An arginine on one helix marks the middle of this site on NusB, a transcription antitermination protein from a Chloroflexota bacterium. The binder is an antibody Fv with chains VH and VL, each numbered sequentially. All structures and binding outcomes here are computed, not measured.

Target: MAGARRKARRIALEALFEAEFGQRTALATLERVLADEPDAATRDHARELVAAVVRQRDVIDARIELLAPRYAVVQLARIDRTLLRLALGELLHSPTTPARVAISEWVELARSYSGEPARRLLNGVLGRVVREAAGSAGIRPDEGHG

Starting design: VH: QVQLQQPGTDLVKPGASVKLSCKASGYTFTDYYMHWVKQRPGQGLEWIGNIFPGNGNINQNEKFKNKATLTVDKSSSTAYMHLSSLTSEDSAVYYCAIEEDFNFYWGQGTTLTVSS VL: DIVMTQSQKFMSTSVGDRVSVTCKASQNLYVYVAWYQQKPGQSPKALIYSASNRHSGVPDRFTGSGSGTDFTLTISDVQSEDLTEYFCEQQFSKSATFGGGTKLEIK

Co-folded model of the target and the binder:
Amino acid sequence: MAGARRKARRIALEALFEAEFGQRTALATLERVLADEPDAATRDHARELVAAVVRQRDVIDARIELLAPRYAVVQLARIDRTLLRLALGELLHSPTTPARVAISEWVELARSYSGEPARRLLNGVLGRVVREAAGSAGIRPDEGHG
Amino acid sequence: QVQLQQPGTDLVKPGASVKLSCKASGYTFTDYYMHWVKQRPGQGLEWIGNIFPGNGNINQNEKFKNKATLTVDKSSSTAYMHLSSLTSEDSAVYYCAIEEDFNFYWGQGTTLTVSS
Amino acid sequence: DIVMTQSQKFMSTSVGDRVSVTCKASQNLYVYVAWYQQKPGQSPKALIYSASNRHSGVPDRFTGSGSGTDFTLTISDVQSEDLTEYFCEQQFSKSATFGGGTKLEIK
Repeated sequence: MAGARRKARRIALEALFEAEFGQRTALATLERVLADEPDAATRDHARELVAAVVRQRDVIDARIELLAPRYAVVQLARIDRTLLRLALGELLHSPTTPARVAISEWVELARSYSGEPARRLLNGVLGRVVREAAGSAGIRPDEGHG
Repeated sequence: QVQLQQPGTDLVKPGASVKLSCKASGYTFTDYYMHWVKQRPGQGLEWIGNIFPGNGNINQNEKFKNKATLTVDKSSSTAYMHLSSLTSEDSAVYYCAIEEDFNFYWGQGTTLTVSS
Repeated sequence: DIVMTQSQKFMSTSVGDRVSVTCKASQNLYVYVAWYQQKPGQSPKALIYSASNRHSGVPDRFTGSGSGTDFTLTISDVQSEDLTEYFCEQQFSKSATFGGGTKLEIK
């Protein structure tokens, strides 16, 4: 499960970033990559990650601008904004993932794919998400029953 | 928690216009897409469009481009849909809904009747 | 434009049976289809997303399957409360498109 989610994050990042340069939609690009992925848990998690960004782009971008007001999303390098969108998408829309695990994984991907400035950016932004989530409630399904 | 309040019914004459409302509470209005969906008796659900109140971005079904106009009033946490040039084909239940986690949280719907 | 077709408007079944509701898309949607249940006088309730993923609180007797252009909602061990209407929806594009609905009726 942890290994499947780690691999899914890498697949989601590569697919969404490739879609920035291609003529296919992000979901079509992802499905091409997933055609060779045998593990269902990896496929399912990668789909959740990319679909969250595709469907909720305005929600996610608005949150980035609140959390990092010195950086307009359009001014970020493409890889850095892809990393932020995916990381926030997971934290906001996948509540079953432990936040500390997700942040650690995305921060490491930022270092590997972009570099130390991106790692620091994600660490600062995502750390703020955790602090603010402790003090506020967004829209969530009632989880107590089901 | 989350509530989307819609008037239960509205009765209008052909050729008129109407402004349907959806008052939101229990969440941060500017943080989620607001969707509008039409349902005629004996027919399925028909997506009209959405608006993101945080930046005003609208996505709309081309079929409704000249029929429906989507707006929001952030100060009252209320979304509006203006329907113009009403005909009997506009008689339907109209839902507002917010989208989160691949799911919609629906209002109760407004039954619009266009009758002379 | 993506068109979602539910060719059967009505289907007859009995409590305890297994029934399958079908939905056909006008283009490859991979797995990006959802299923909804709507009881009379109520708003739709989500059952399935991404073709086969059950929403929280949805009974195990509801199973989604399919990919590409052909999608199926299967209800095993049909209960009396399941005799209502079901809609598919495409979630592949930023617009939403619903099928015309299939109403399950007592045989």

At the outset, VH Glu99 forms a salt bridge with that arginine, target Arg55. VH also covers target Asp58 and Val59, while VL lies against Leu27 and Glu31.

Problem: Briefly, what do VH Y33W and F52L do to binding?

Solution: They are predicted to impair it greatly. In CDR-H1, Tyr33 hydrogen-bonds to target Asp58, and both it and Phe52 of CDR-H2 rest on Val59. The variant has no reliable docked position. Tryptophan lacks the hydroxyl and leucine the ring, so either could be responsible.

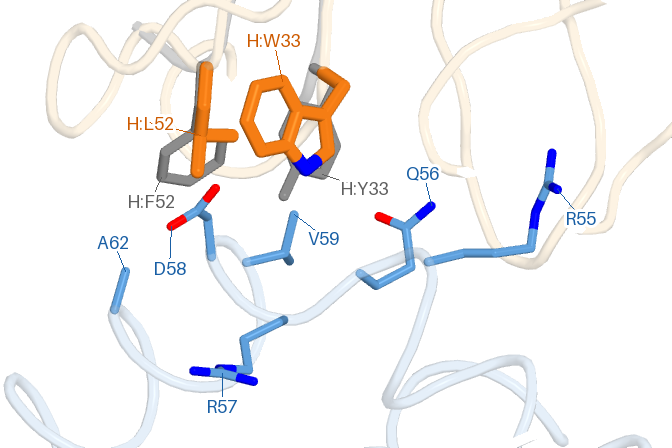
VH Y33W and F52L overlaid on the earlier pose near target Asp58, Val59 and Ala62, with old side chains gray, new ones orange and target residues blue. Here and below, any dashes link polar atoms that lie close in one sampled model; a bond that most other predictions lack is treated as absent in the text.

Problem: Do VH D31N and E100R make this binder stickier to the target?

Solution: Yes, stickier in the prediction, and both carry forward. Position 31 in CDR-H1 only grazes target Val59 before and after. In CDR-H3, Glu100 lies against target Ile139, whereas arginine finds no lasting partner, and VH Tyr32 also leaves Ile139. The contacts do not explain the gain.

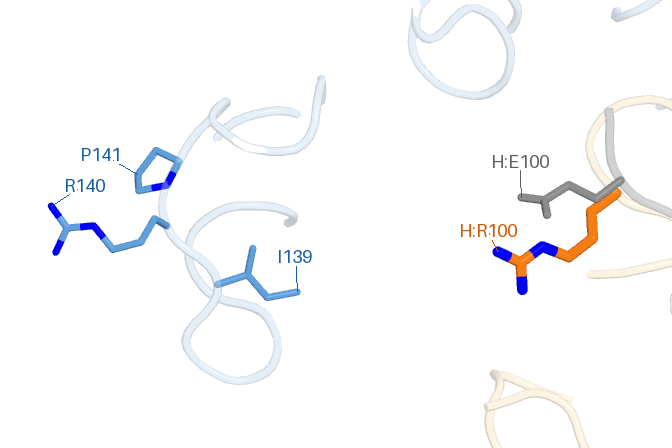
VH E100R near target Ile139, Arg140 and Pro141.

Problem: Would VH F52Y and VL N53K make the binder better?

Solution: Probably, yes, and both are kept. Lys53 in CDR-L2 forms a salt bridge with target Asp44, where asparagine had no stable contact. Tyr52 keeps a ring on target Val59 and Ala62, though it, VH Asn55 and VH Asn57 lose contacts with Asp58. VH Asn31 gains a hydrogen bond to target Arg63, and VH Tyr32 meets His93. The new charge pair may help, but neither replacement is tested alone.

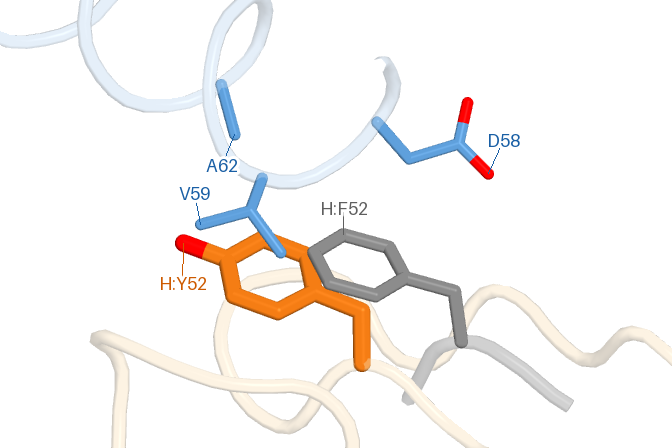
VH F52Y beside target Asp58, Val59 and Ala62.

Problem: True or false: VH Y32R would cost the binder some of its binding.

Solution: True, a large loss is predicted. This CDR-H1 tyrosine leans on target His93, and with arginine no dependable pose emerges. A flexible, charged chain is probably a poor substitute for a flat ring here.

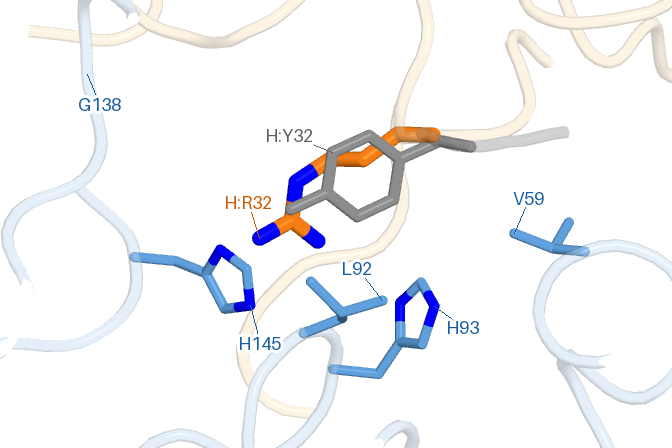
VH Y32R near target Leu92, His93 and Gly138.

Problem: Consider VH Y52D with VL S93K. Does the pair raise, lower or preserve binding?

Solution: It lowers predicted binding. The binder docks differently: Asp52 meets target Thr25 instead of Val59 and Ala62. In CDR-L3, the backbone hydrogen bond from position 93 to target Arg55 gives way to faint contacts around Glu20 and Phe21. Aspartate may suit the nonpolar patch beside acidic Asp58 poorly, though lysine could also drive the shift.

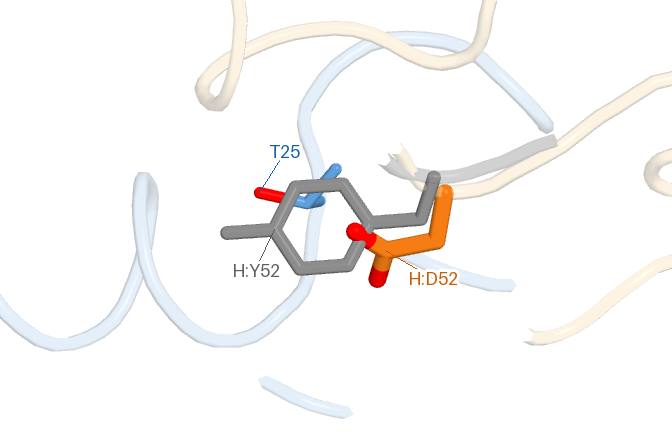
VH Y52D near target Thr25, with the earlier binder overlaid on the variant's pose.

Problem: Would the binder bind better or worse after VL K53H?

Solution: Neither, it is expected to be similar. Histidine trades the salt bridge to target Asp44 for a hydrogen bond, suggesting that a polar partner suffices without a full charge. The best design so far keeps lysine.

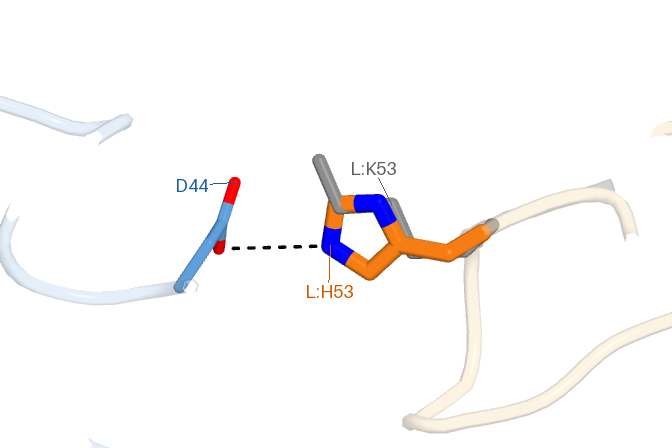
VL K53H beside target Asp44.

Problem: Briefly, how does VL Y32P affect binding?

Solution: It severely impairs modelled binding. This CDR-L1 tyrosine nestles against target Leu27, Glu31 and Arg47 and hydrogen-bonds to Glu31. With proline, the complex cannot be placed with confidence. Proline has neither the reach nor the hydroxyl, and may also distort the loop.

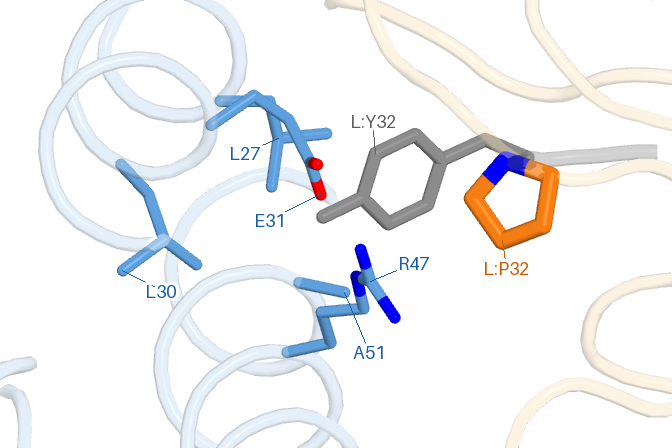
VL Y32P overlaid on the earlier pose among target Leu27, Glu31 and Arg47.

Problem: Do VH D101E and VL Y30V make the binder stickier?

Solution: No, much less sticky by prediction. In CDR-H3, the longer Glu101 adds target His93 and Ser94 to the existing Pro95 contact. In CDR-L1, Val30 keeps target Glu31 but loses Ala28, and VL Tyr32 stops packing against Glu31. Loosening on the VL side may be the cause, or glutamate may fit badly despite touching more.

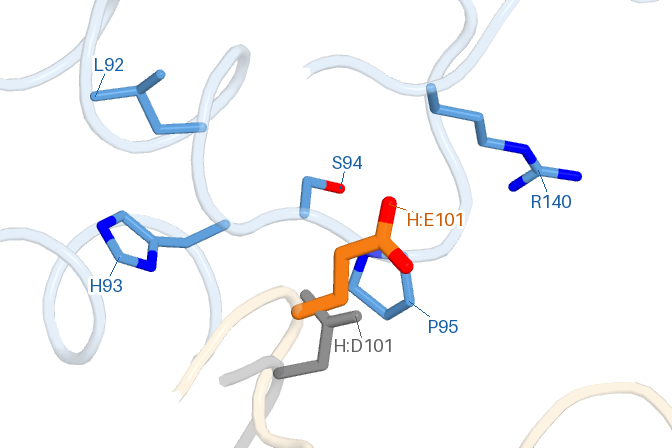
VH D101E beside target His93, Ser94 and Pro95.

Problem: Would VH T28L and VL F92H make the binder better?

Solution: Probably not; it looks unchanged, and neither is kept. In CDR-H1, Leu28 reaches target Glu132, where threonine only brushed Ser136. In CDR-L3, His92 lies on target Leu27 as phenylalanine did, so a more polar ring seems tolerable there.

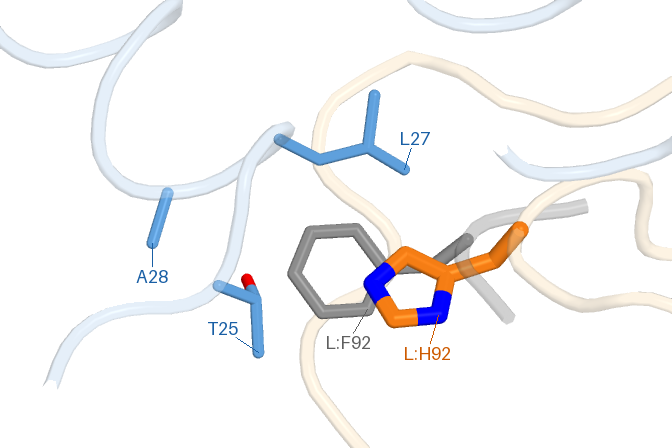
VL F92H near target Thr25, Leu27 and Ala28.

Problem: True or false: VL Y32I and S93Y would cost the binder some of its binding.

Solution: True, and the computed cost is large. No trustworthy pose remains. Isoleucine cannot reproduce the tyrosine's hydrogen bond to target Glu31, while a bulky ring at 93 may disturb the backbone contact with Arg55. Their shares cannot be separated.

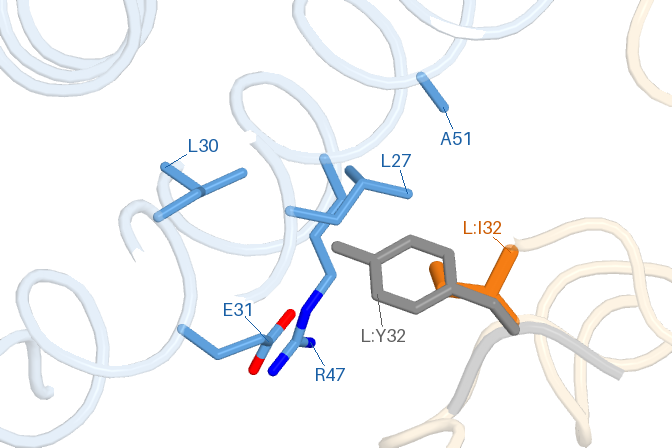
VL Y32I overlaid on the earlier pose among target Leu27, Glu31 and Arg47.

Problem: Consider VL Y32F with VL E89L. Does the pair raise, lower or preserve binding?

Solution: It sharply lowers predicted binding. Phe32 keeps target Leu27 and touches Ala51, but loses Arg47 and Glu31, hydrogen bond included. In CDR-L3, Leu89 gives up glutamate's salt bridge to target Arg55 and gains nothing steady. Both replacements remove a polar link to a charged residue, and either loss could matter.

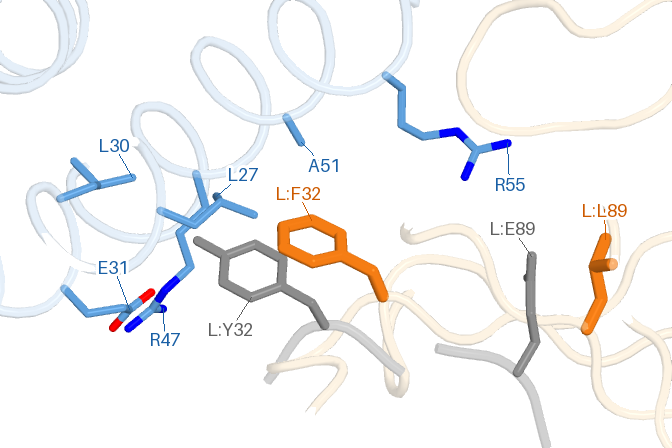
VL Y32F and E89L with target Leu27, Glu31, Ala51 and Arg55.

Problem: Would the binder bind better or worse after VH D101Y and VL Y32N?

Solution: Far worse, the prediction suggests, with no credible pose. Tyrosine may be too large where Asp101 meets target Pro95. Asparagine is polar but probably too short to span target Leu27, Glu31 and Arg47, which would agree with the other variants at VL position 32.

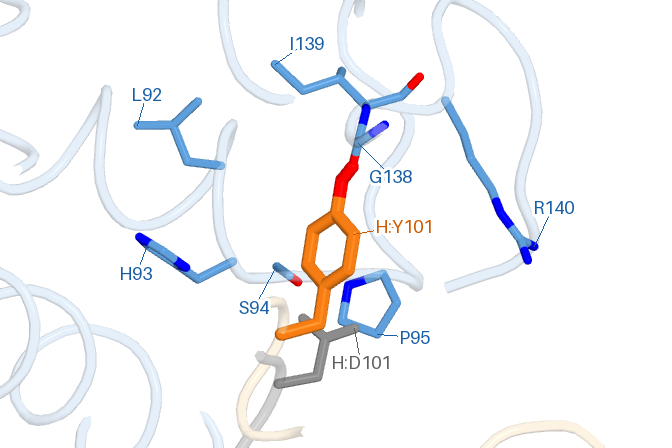
VH D101Y overlaid on the earlier pose near target His93, Ser94 and Pro95.

Problem: Briefly, what does VH R100W do to binding?

Solution: It improves predicted binding and carries forward. Arg100 only skims target Ala137. Tryptophan settles against target His93, Pro95, Arg140 and Pro141 and hydrogen-bonds to the Leu92 backbone. Next door, VH Asp101 leaves Pro95 and forms a backbone-to-backbone hydrogen bond with His93. The broad indole ring likely suits this proline-lined surface while also supplying a hydrogen-bond donor.

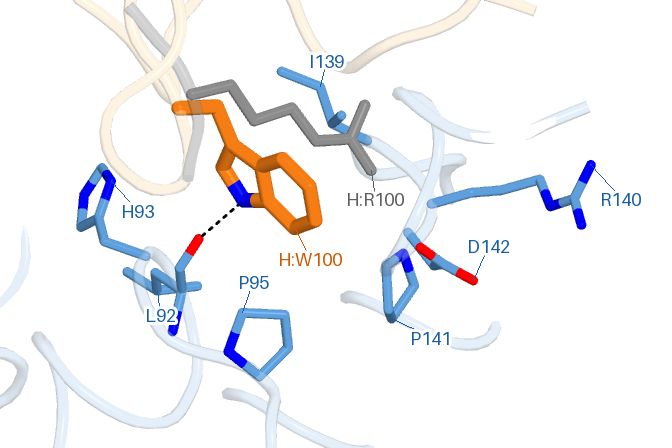
VH R100W among target Leu92, His93, Pro95, Arg140 and Pro141.

Problem: Do VH N57K and D101G make the binder stickier?

Solution: Yes, it is predicted to be stickier, and both are kept. In CDR-H2, Lys57 turns a marginal contact with target Asp58 into a salt bridge. Gly101 retains the backbone bond to target His93, which needs no side chain. Hydrogen bonds also appear from VH Asn59 to target Asp58, and from VH Thr28 and Asn31 to the backbone of Gly138 and Ile139. The gain belongs to the pair, as neither is isolated.

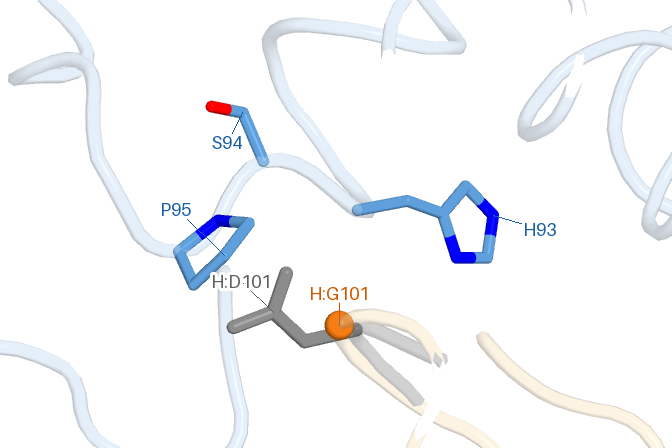
VH D101G beside target His93, Ser94 and Pro95.

The best design overall carries VH D31N, F52Y, N57K, E100W and D101G, plus VL N53K. It is predicted to bind far better than the start, with a confidently modelled interface.

Final design: VH: QVQLQQPGTDLVKPGASVKLSCKASGYTFTNYYMHWVKQRPGQGLEWIGNIYPGNGKINQNEKFKNKATLTVDKSSSTAYMHLSSLTSEDSAVYYCAIEWGFNFYWGQGTTLTVSS VL: DIVMTQSQKFMSTSVGDRVSVTCKASQNLYVYVAWYQQKPGQSPKALIYSASKRHSGVPDRFTGSGSGTDFTLTISDVQSEDLTEYFCEQQFSKSATFGGGTKLEIK

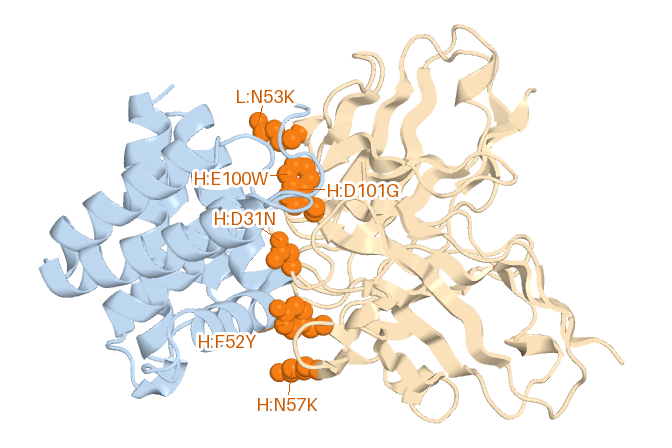
The whole final complex, with the target pale blue, the binder pale orange and side chains that differ from the start as orange spheres.

The predictions favor surrounding target Arg55 with acids, VH Glu99 and VL Glu89, and with the CDR-L3 backbone. Target Asp58 and Asp44 suit positive or polar partners: lysine at VH 57, and lysine or histidine at VL 53.

They also favor aromatic rings across the site: VH Tyr33 and Tyr52 over target Val59, VH Tyr32 against His93, VL Tyr32 between Leu27, Glu31 and Arg47, and VH Trp100 between Pro95 and Pro141. At VH 101, glycine is enough.

The clearest changes to avoid are arginine at VH 32 and proline at VL 32, and every variant lacking VL Tyr32 fares far worse. Larger side chains at VH 101, replacements at VH 33 or VL 30, 89 and 93, and loss of the ring at VH 52 also look unfavorable, though each appears only alongside another replacement.